# Mutating a minibinder against a PqqD family chaperone

The target was a PqqD family chaperone of lasso peptide biosynthesis, or possibly one domain of it.

Target sequence: MSESSIFLTDVIAQDQGIVASDMAGEKVMLSVERGKYYNLGKTGGVIWDLIQSPVSVAGVIELLTDRYSVDRETCEQDVLPFLEKLRADGLIIVKAR

Starting sequence of the 93-residue binder: NLSVRGDPLAFEGFLKMVETLSPEERRIALERLFKNLVKEYREVERELEETEDEEEREYLRYMLREMRKQKRKIAEILGFKDEEELRRYLESQ

Predicted starting complex, target first:
């Protein structure tokens, strides 16, 4: 599997063609093009909303650490793989800085 | 958590979302989801054959049951008798 790493300096945003809805406090999404649905959960839904407009990965992590009072390293350990999954499935646009 | 294979909440949300699409877009989305579920179902079956841990095996069986329900529901929505009829229709195209 050929995967690019996502770096803290990358700028990310939602891709087009993704329909999303809040269901019982969790974000549920549909990619019509791929015929796939996703449940990002509560925290994943927060991240999804934060990247509605372009924002750096570092910016996302700063916002999450402030919101949840979690240490940066723990946040990075959880968020980076999540963003890689979104990128691999074509749900977000990633631009190197 | 990104994975939603067999997740009833995610599937219910998907069904609500497709109701907002045009009839043609809804049909395309449902057919594509069904094809993906068929593929994922086979992948989970292979994983079950290779998995030894009983707790993990029970989770895989749960996913298979939920995915089967979802495939049947899609076939019903699209007007087919059962999932087998829909699968044969799509494979013939």

The site examined comprised the target's strands between V19 and G41 and nearby helical positions, among them V32, T43, I47 and F82. All structures and effects on binding were computed by a model, and none was measured. Every mutation was made in the binder, and each candidate was built on and compared with the current lead. The first lead was the starting design, which the model could not confidently place on the target.

## 1. G6I, A10F and R32F

Introducing G6I in the N-terminal loop, A10F in helix 1 and R32F in helix 2 was predicted to diminish binding. Despite the added hydrophobic surface, the binder's placement remained uncertain, so no contact could explain the decline. The starting design stayed the lead.

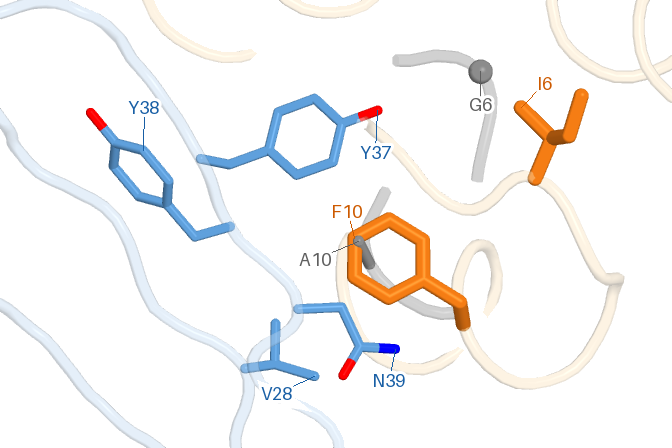
A10F and G6I beside target V28, Y37, Y38 and N39, with old side chains in gray, new ones in orange and target residues in blue. These views use one predicted model apiece and draw its polar contacts as dashes; the text counts only contacts that most of the models share.

## 2. V4L and Q70H

The loop mutation V4L, combined with Q70H in helix 3, was expected to leave affinity about the same. Neither the longer aliphatic side chain nor the imidazole ring brought a reliable binding mode, and the pair was set aside.

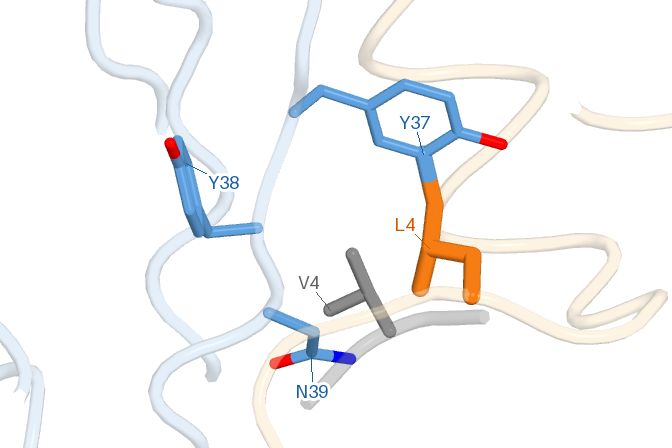
V4L with target Y37, Y38 and N39.

## 3. R32Q and E40R

Two helix 2 mutations, R32Q and E40R, were together predicted to destabilize the complex. One removed a positive charge and the other reversed a negative one, but without a dependable structure their roles could not be assigned. Neither was kept.

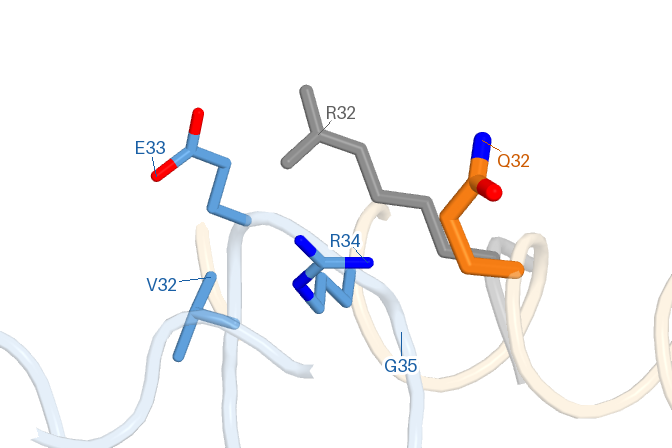
R32Q with target V32, E33, R34 and G35.

## 4. E40D

E40D, in helix 2, was expected to enhance affinity greatly, and the candidate became the current lead. The binder now adopted a defined position, with its N-terminal loop and all three helices reaching target Y37. D40 itself made no persistent contact with the target, so the contacts did not explain why shortening this acidic side chain by one methylene mattered so much.

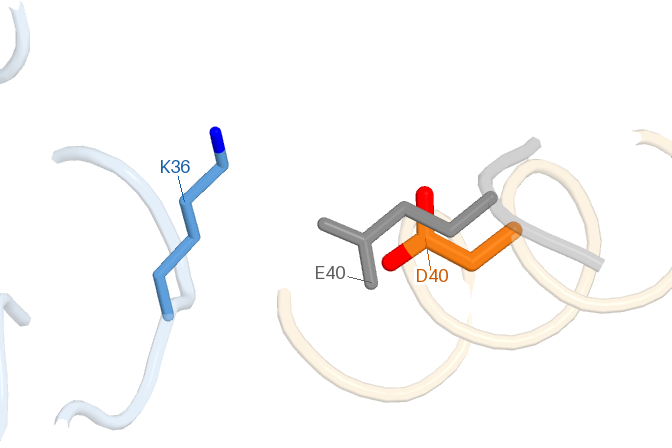
E40D with target K36.

## 5. N36A

The helix 2 mutation N36A was predicted to diminish binding sharply. Binder N36 had hydrogen-bonded to the backbone of target R34 and G35, whereas alanine only grazed G35. Binder G6 and Q70 also lost interactions with target Y37, although binder K16 gained packing against target M23. The amide probably anchored helix 2 to the exposed backbone, which a methyl group cannot do. N36 was retained.

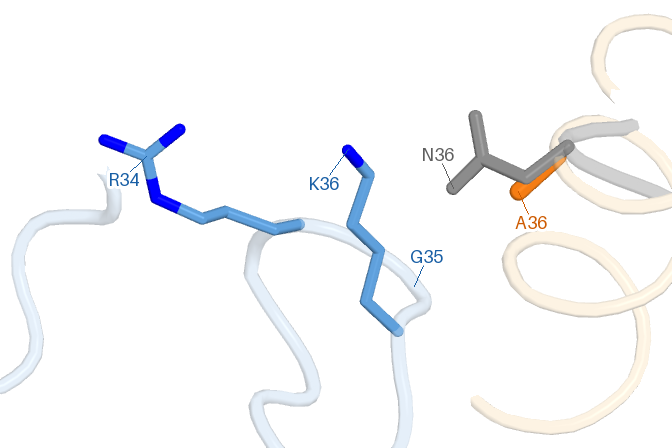
N36A with target R34, G35 and K36.

## 6. L33M

With L33M, also in helix 2, the complex was predicted to be strongly destabilized. The leucine had rested against target G35 and Y37, and with methionine the binder no longer had a well-defined position. Both residues are hydrophobic, suggesting that leucine's compact, branched shape suited this surface better than a longer, flexible chain. The lead was unchanged.

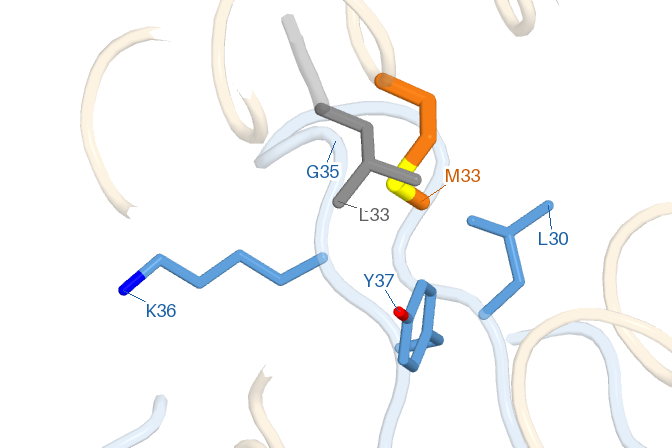
L33M with target L30, G35, K36 and Y37.

## 7. Q70L

Q70L, in helix 3, was expected to reduce affinity substantially. The glutamine had both packed against target Y37 and hydrogen-bonded to it, while the leucine variant could not be placed with confidence. Leucine offers bulk but no polar side-chain atoms, so the missing hydrogen bond was a plausible cause. The mutation was discarded.

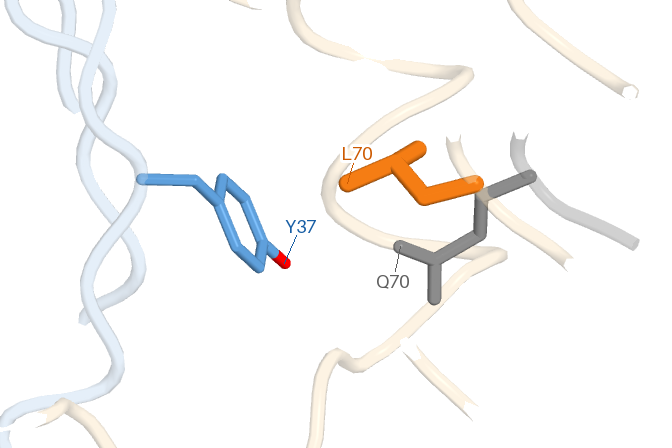
Q70L with target Y37.

## 8. G6E and F14A

Pairing G6E in the loop with F14A in helix 1 was predicted to boost binding. Binder G6 had made a backbone hydrogen bond to target Y37; the glutamate instead packed on that residue and formed a salt bridge with target K36. Binder F14 had covered target L30 and Y37, of which alanine reached only Y37.

Elsewhere, binder L2 settled against target T43, I47 and D78, while binder Q70 stopped packing on Y37. The broader grip of the N-terminus may have contributed, but neither mutation could be credited alone. Both entered the current lead.

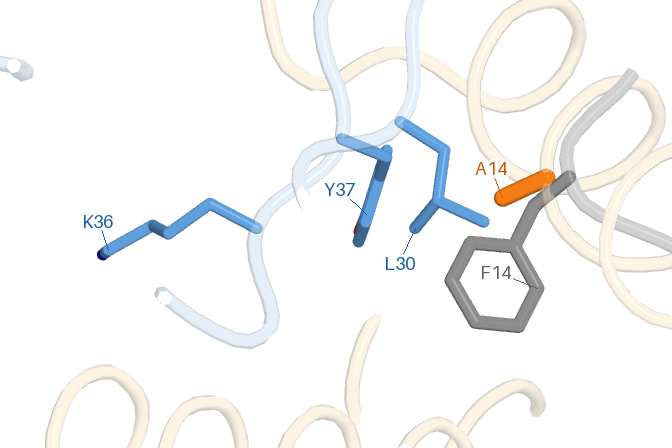
F14A with target L30, K36 and Y37.

## 9. L2Y and E6D

The loop mutations L2Y and E6D were expected to reduce affinity. Binder L2 had nestled among target T43, I47, D78, V79 and F82. Tyrosine lay instead against target Y38, L40, F82, K85, L86, D89 and L91, hydrogen-bonding to D89 and the backbone of K85 and L86. The shorter D6 lost the contacts with target K36 and Y37, and binder D7 and L9 lost packing on the target's strands. The tyrosine's new interactions apparently did not offset these losses, and the pair was dropped.

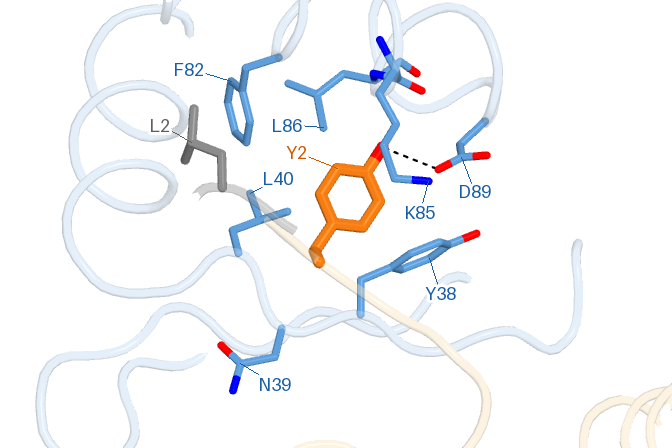
L2Y, with the old binder laid onto the new pose, beside target Y38, N39, L40, F82, K85, L86 and D89.

## 10. D7N

A large loss of affinity was expected for D7N, in the loop. Binder D7 had sat close to the similarly charged target E26 while packing against and hydrogen-bonding to target N39. Asparagine removed the like-charge pairing and kept the hydrogen bond, but the packing disappeared, as did that of binder R5 on target N39 and binder L9 on target V28. The carboxylate may have helped organize the loop, perhaps through nearby R5, and it was retained.

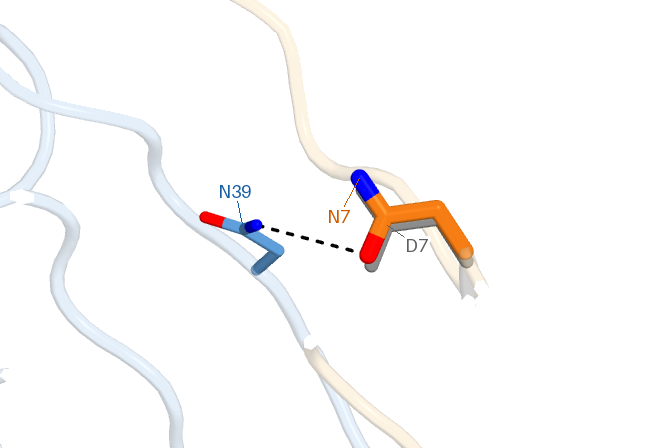
D7N with target N39.

## 11. V4I, R5Y and A10F

Combining V4I and R5Y in the loop with A10F in helix 1 was predicted to destabilize the complex severely. The binder shifted, and position 4 moved from target Y38, L40, F82 and K85 to Y37, Y38 and N39. Y5 packed on target Y37 but lacked the arginine's salt bridge to target E26 and its backbone hydrogen bond to N39. F10 lost the alanine's contact with target Y38.

Binder L21 gained target V32, but binder L2 left target T43, I47 and D78. Added bulk may have displaced the loop, although no single mutation could be blamed. None was adopted.

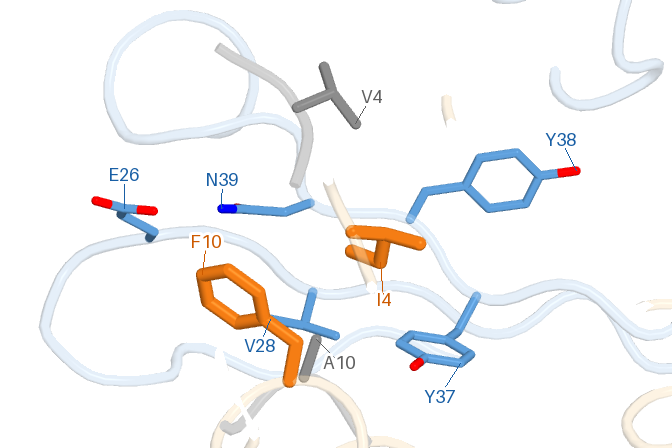
V4I and A10F, with the old binder laid onto the new pose, beside target E26, V28, Y37, Y38 and N39.

## 12. L2V and R5K

Binding was predicted to diminish markedly with the loop mutations L2V and R5K. Valine still touched target T43, D78 and F82 but fell short of I47 and V79. Lysine preserved the backbone hydrogen bond to target N39, yet lost the packing there and the salt bridge to target E26. Both chemically conservative changes shortened a side chain, so insufficient reach at either position could account for the result. The current lead stood.

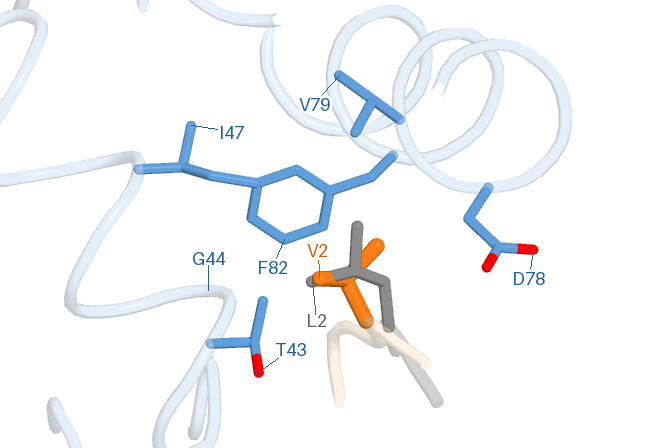
L2V with target T43, G44, I47, D78, V79 and F82.

## 13. E6S

E6S, in the loop, was predicted to leave the stability of the complex essentially unchanged. Serine gave up the salt bridge to target K36 but still packed on target Y37 and hydrogen-bonded to its backbone. The salt bridge therefore seemed replaceable by another polar contact. The lead kept E6.

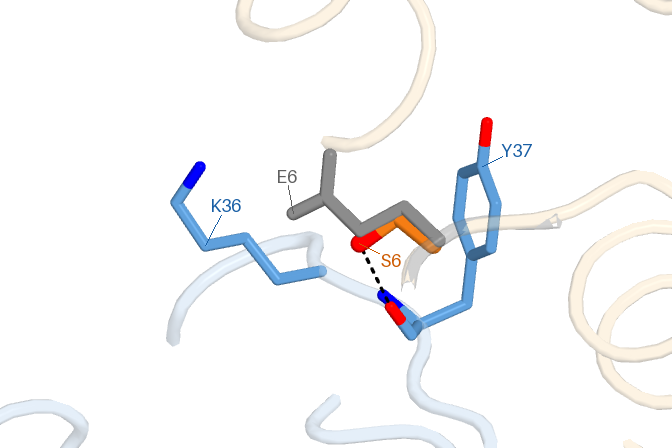
E6S with target K36 and Y37.

## 14. L9Y and L33E

L9Y in helix 1, together with L33E in helix 2, was expected to reduce affinity drastically. Binder L9 had packed on target M23, E26 and V28, and binder L33 on target L30, G35, K36 and Y37. The candidate had no reliable placement and was discarded. A charge may have been poorly tolerated on the largely nonpolar patch beneath position 33, but the larger ring at position 9 could also have been responsible.

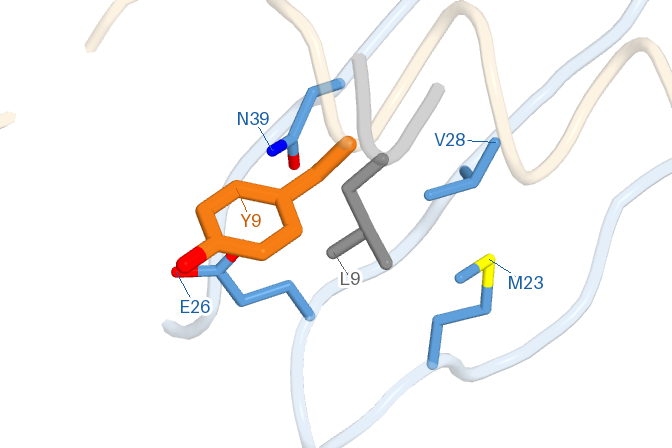
L9Y with target M23, E26, V28 and N39.

## 15. S3K

The loop mutation S3K was predicted to have little effect on binding. Serine had only brushed target N39, L40 and F82, and lysine similarly skimmed N39 and L40. This side chain probably pointed mostly toward solvent, where a long, charged residue is easily accommodated. The lead remained as it was.

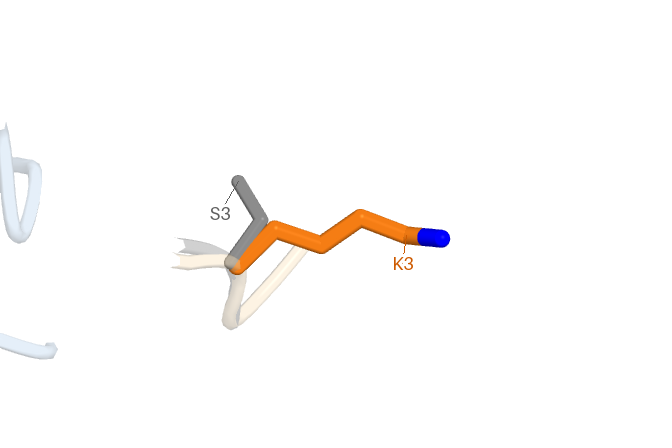
S3K, with no target residue close enough to be drawn.

## 16. A29I, R42P and Q70E

A29I and R42P in helix 2, with Q70E in helix 3, were predicted to stabilize the complex. Binder A29 had touched only target V32, whereas isoleucine also reached target L30. E70 preserved the hydrogen bond to target Y37, and position 42 had no lasting target contact before or after.

Nearby, binder A10 gained target V28 and binder L37 gained target Y37. Binder A14 moved from target Y37 to L30, which binder L33 no longer touched. Fuller hydrophobic packing was a plausible explanation, but the mutations were not tested separately. All three were carried into the current lead, including the proline, a residue that usually disrupts helices.

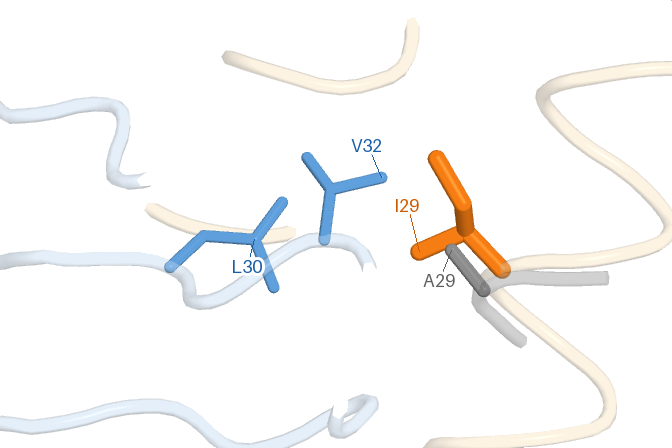
A29I with target L30 and V32.

## 17. A14L

The helix 1 mutation A14L was predicted to diminish binding steeply. Alanine had packed against target L30, and with leucine the model lost confidence in the binder's position. Because an earlier lead had accommodated phenylalanine here, size alone was an incomplete explanation. Leucine's branched shape may have fitted poorly, or I29 may have left less room around target L30. A14 was kept.

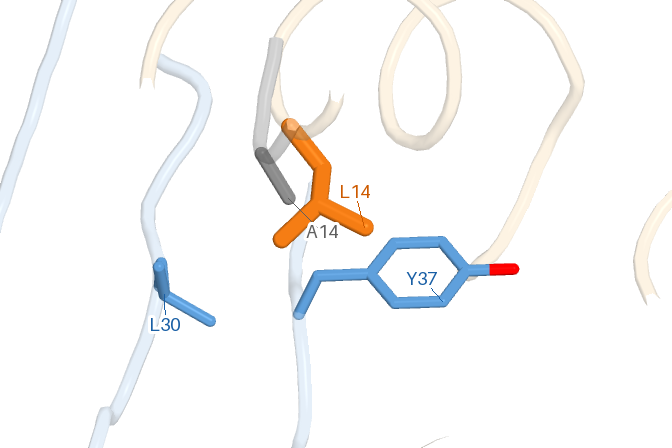
A14L with target L30 and Y37.

## 18. R61K and K73V

Affinity was expected to stay much the same with R61K and K73V, both in helix 3. Neither position engaged the target consistently before or after mutation, which probably explained the tolerance even for removing a charge. The pair was not adopted.

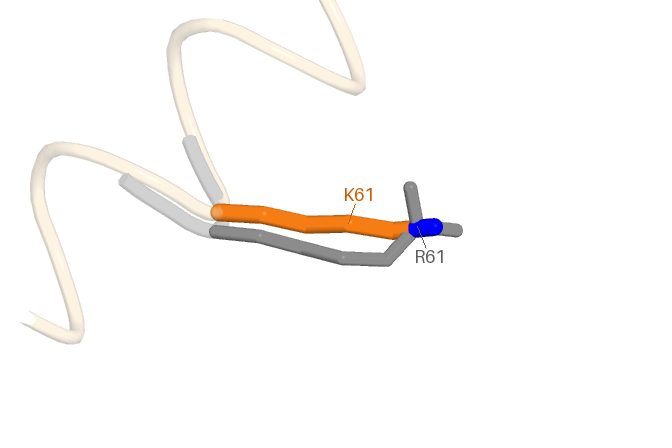
R61K, with no target residue close enough to be drawn.

## 19. S3K and R65K

S3K in the loop and R65K in helix 3 were predicted to leave binding largely unaltered. Like serine, K3 made only glancing contact with target N39, L40 and F82, and position 65 stayed clear of the target. Binder E6 came near the similarly charged target D89 without evident cost. The current lead was retained.

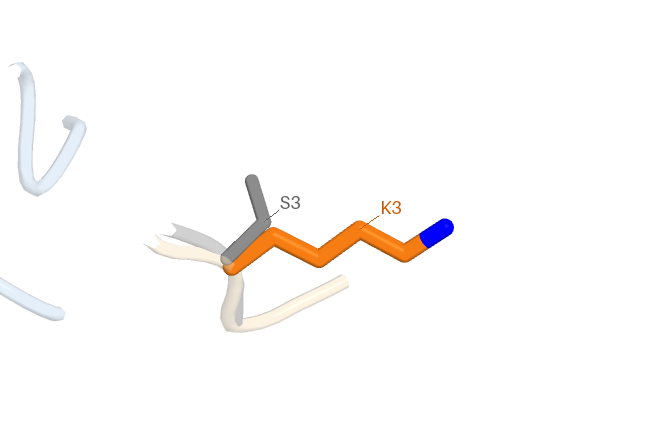
S3K, with no target residue near enough to be shown.

## Final design and target preferences

The best design was candidate 16, which carried G6E, F14A, A29I, E40D, R42P and Q70E. It had a confidently modelled interface and was expected to bind far more strongly than the starting design.

Final sequence: NLSVREDPLAFEGALKMVETLSPEERRIILERLFKNLVKDYPEVERELEETEDEEEREYLRYMLREMRKEKRKIAEILGFKDEEELRRYLESQ

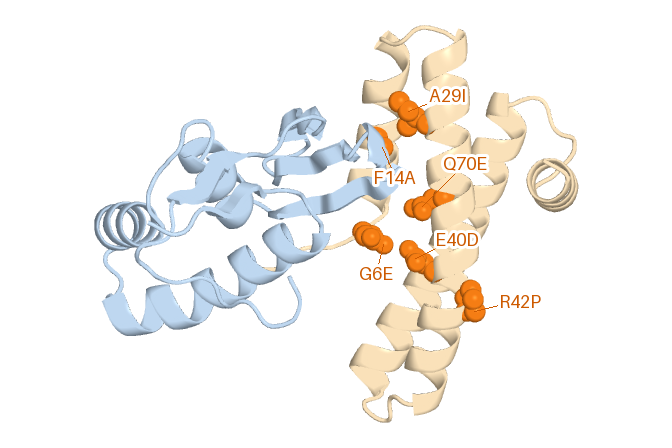
The final complex, with the target in pale blue, the binder in pale orange and side chains that differ from the start as orange spheres.

The predictions favored a binder loop laid along the target's strand, with L2 reaching target I47, V79 and F82, and V4 beside target Y38 and L40. Binder R5 and D7 held target N39, and R5 paired with target E26. Position 6 accepted glutamate or serine, both of which contacted target Y37.

Across target M23, V28, L30, V32 and Y37, the favored surface combined aliphatic L9, M17, I29 and L33 with small A10 and A14. Polar anchors completed it: binder N36 for the backbone of target R34 and G35, and glutamine or glutamate at position 70 for target Y37. Aspartate was strongly preferred to glutamate at position 40 and formed a salt bridge with target K36 in the final model.

The predictions argued against removing those polar anchors, neutralizing D7, or placing methionine at position 33 or leucine at position 14. Combinations that enlarged or shortened the loop's contacting side chains also fared poorly, whereas peripheral positions 3, 61, 65 and 73 tolerated the mutations tried without a predicted gain.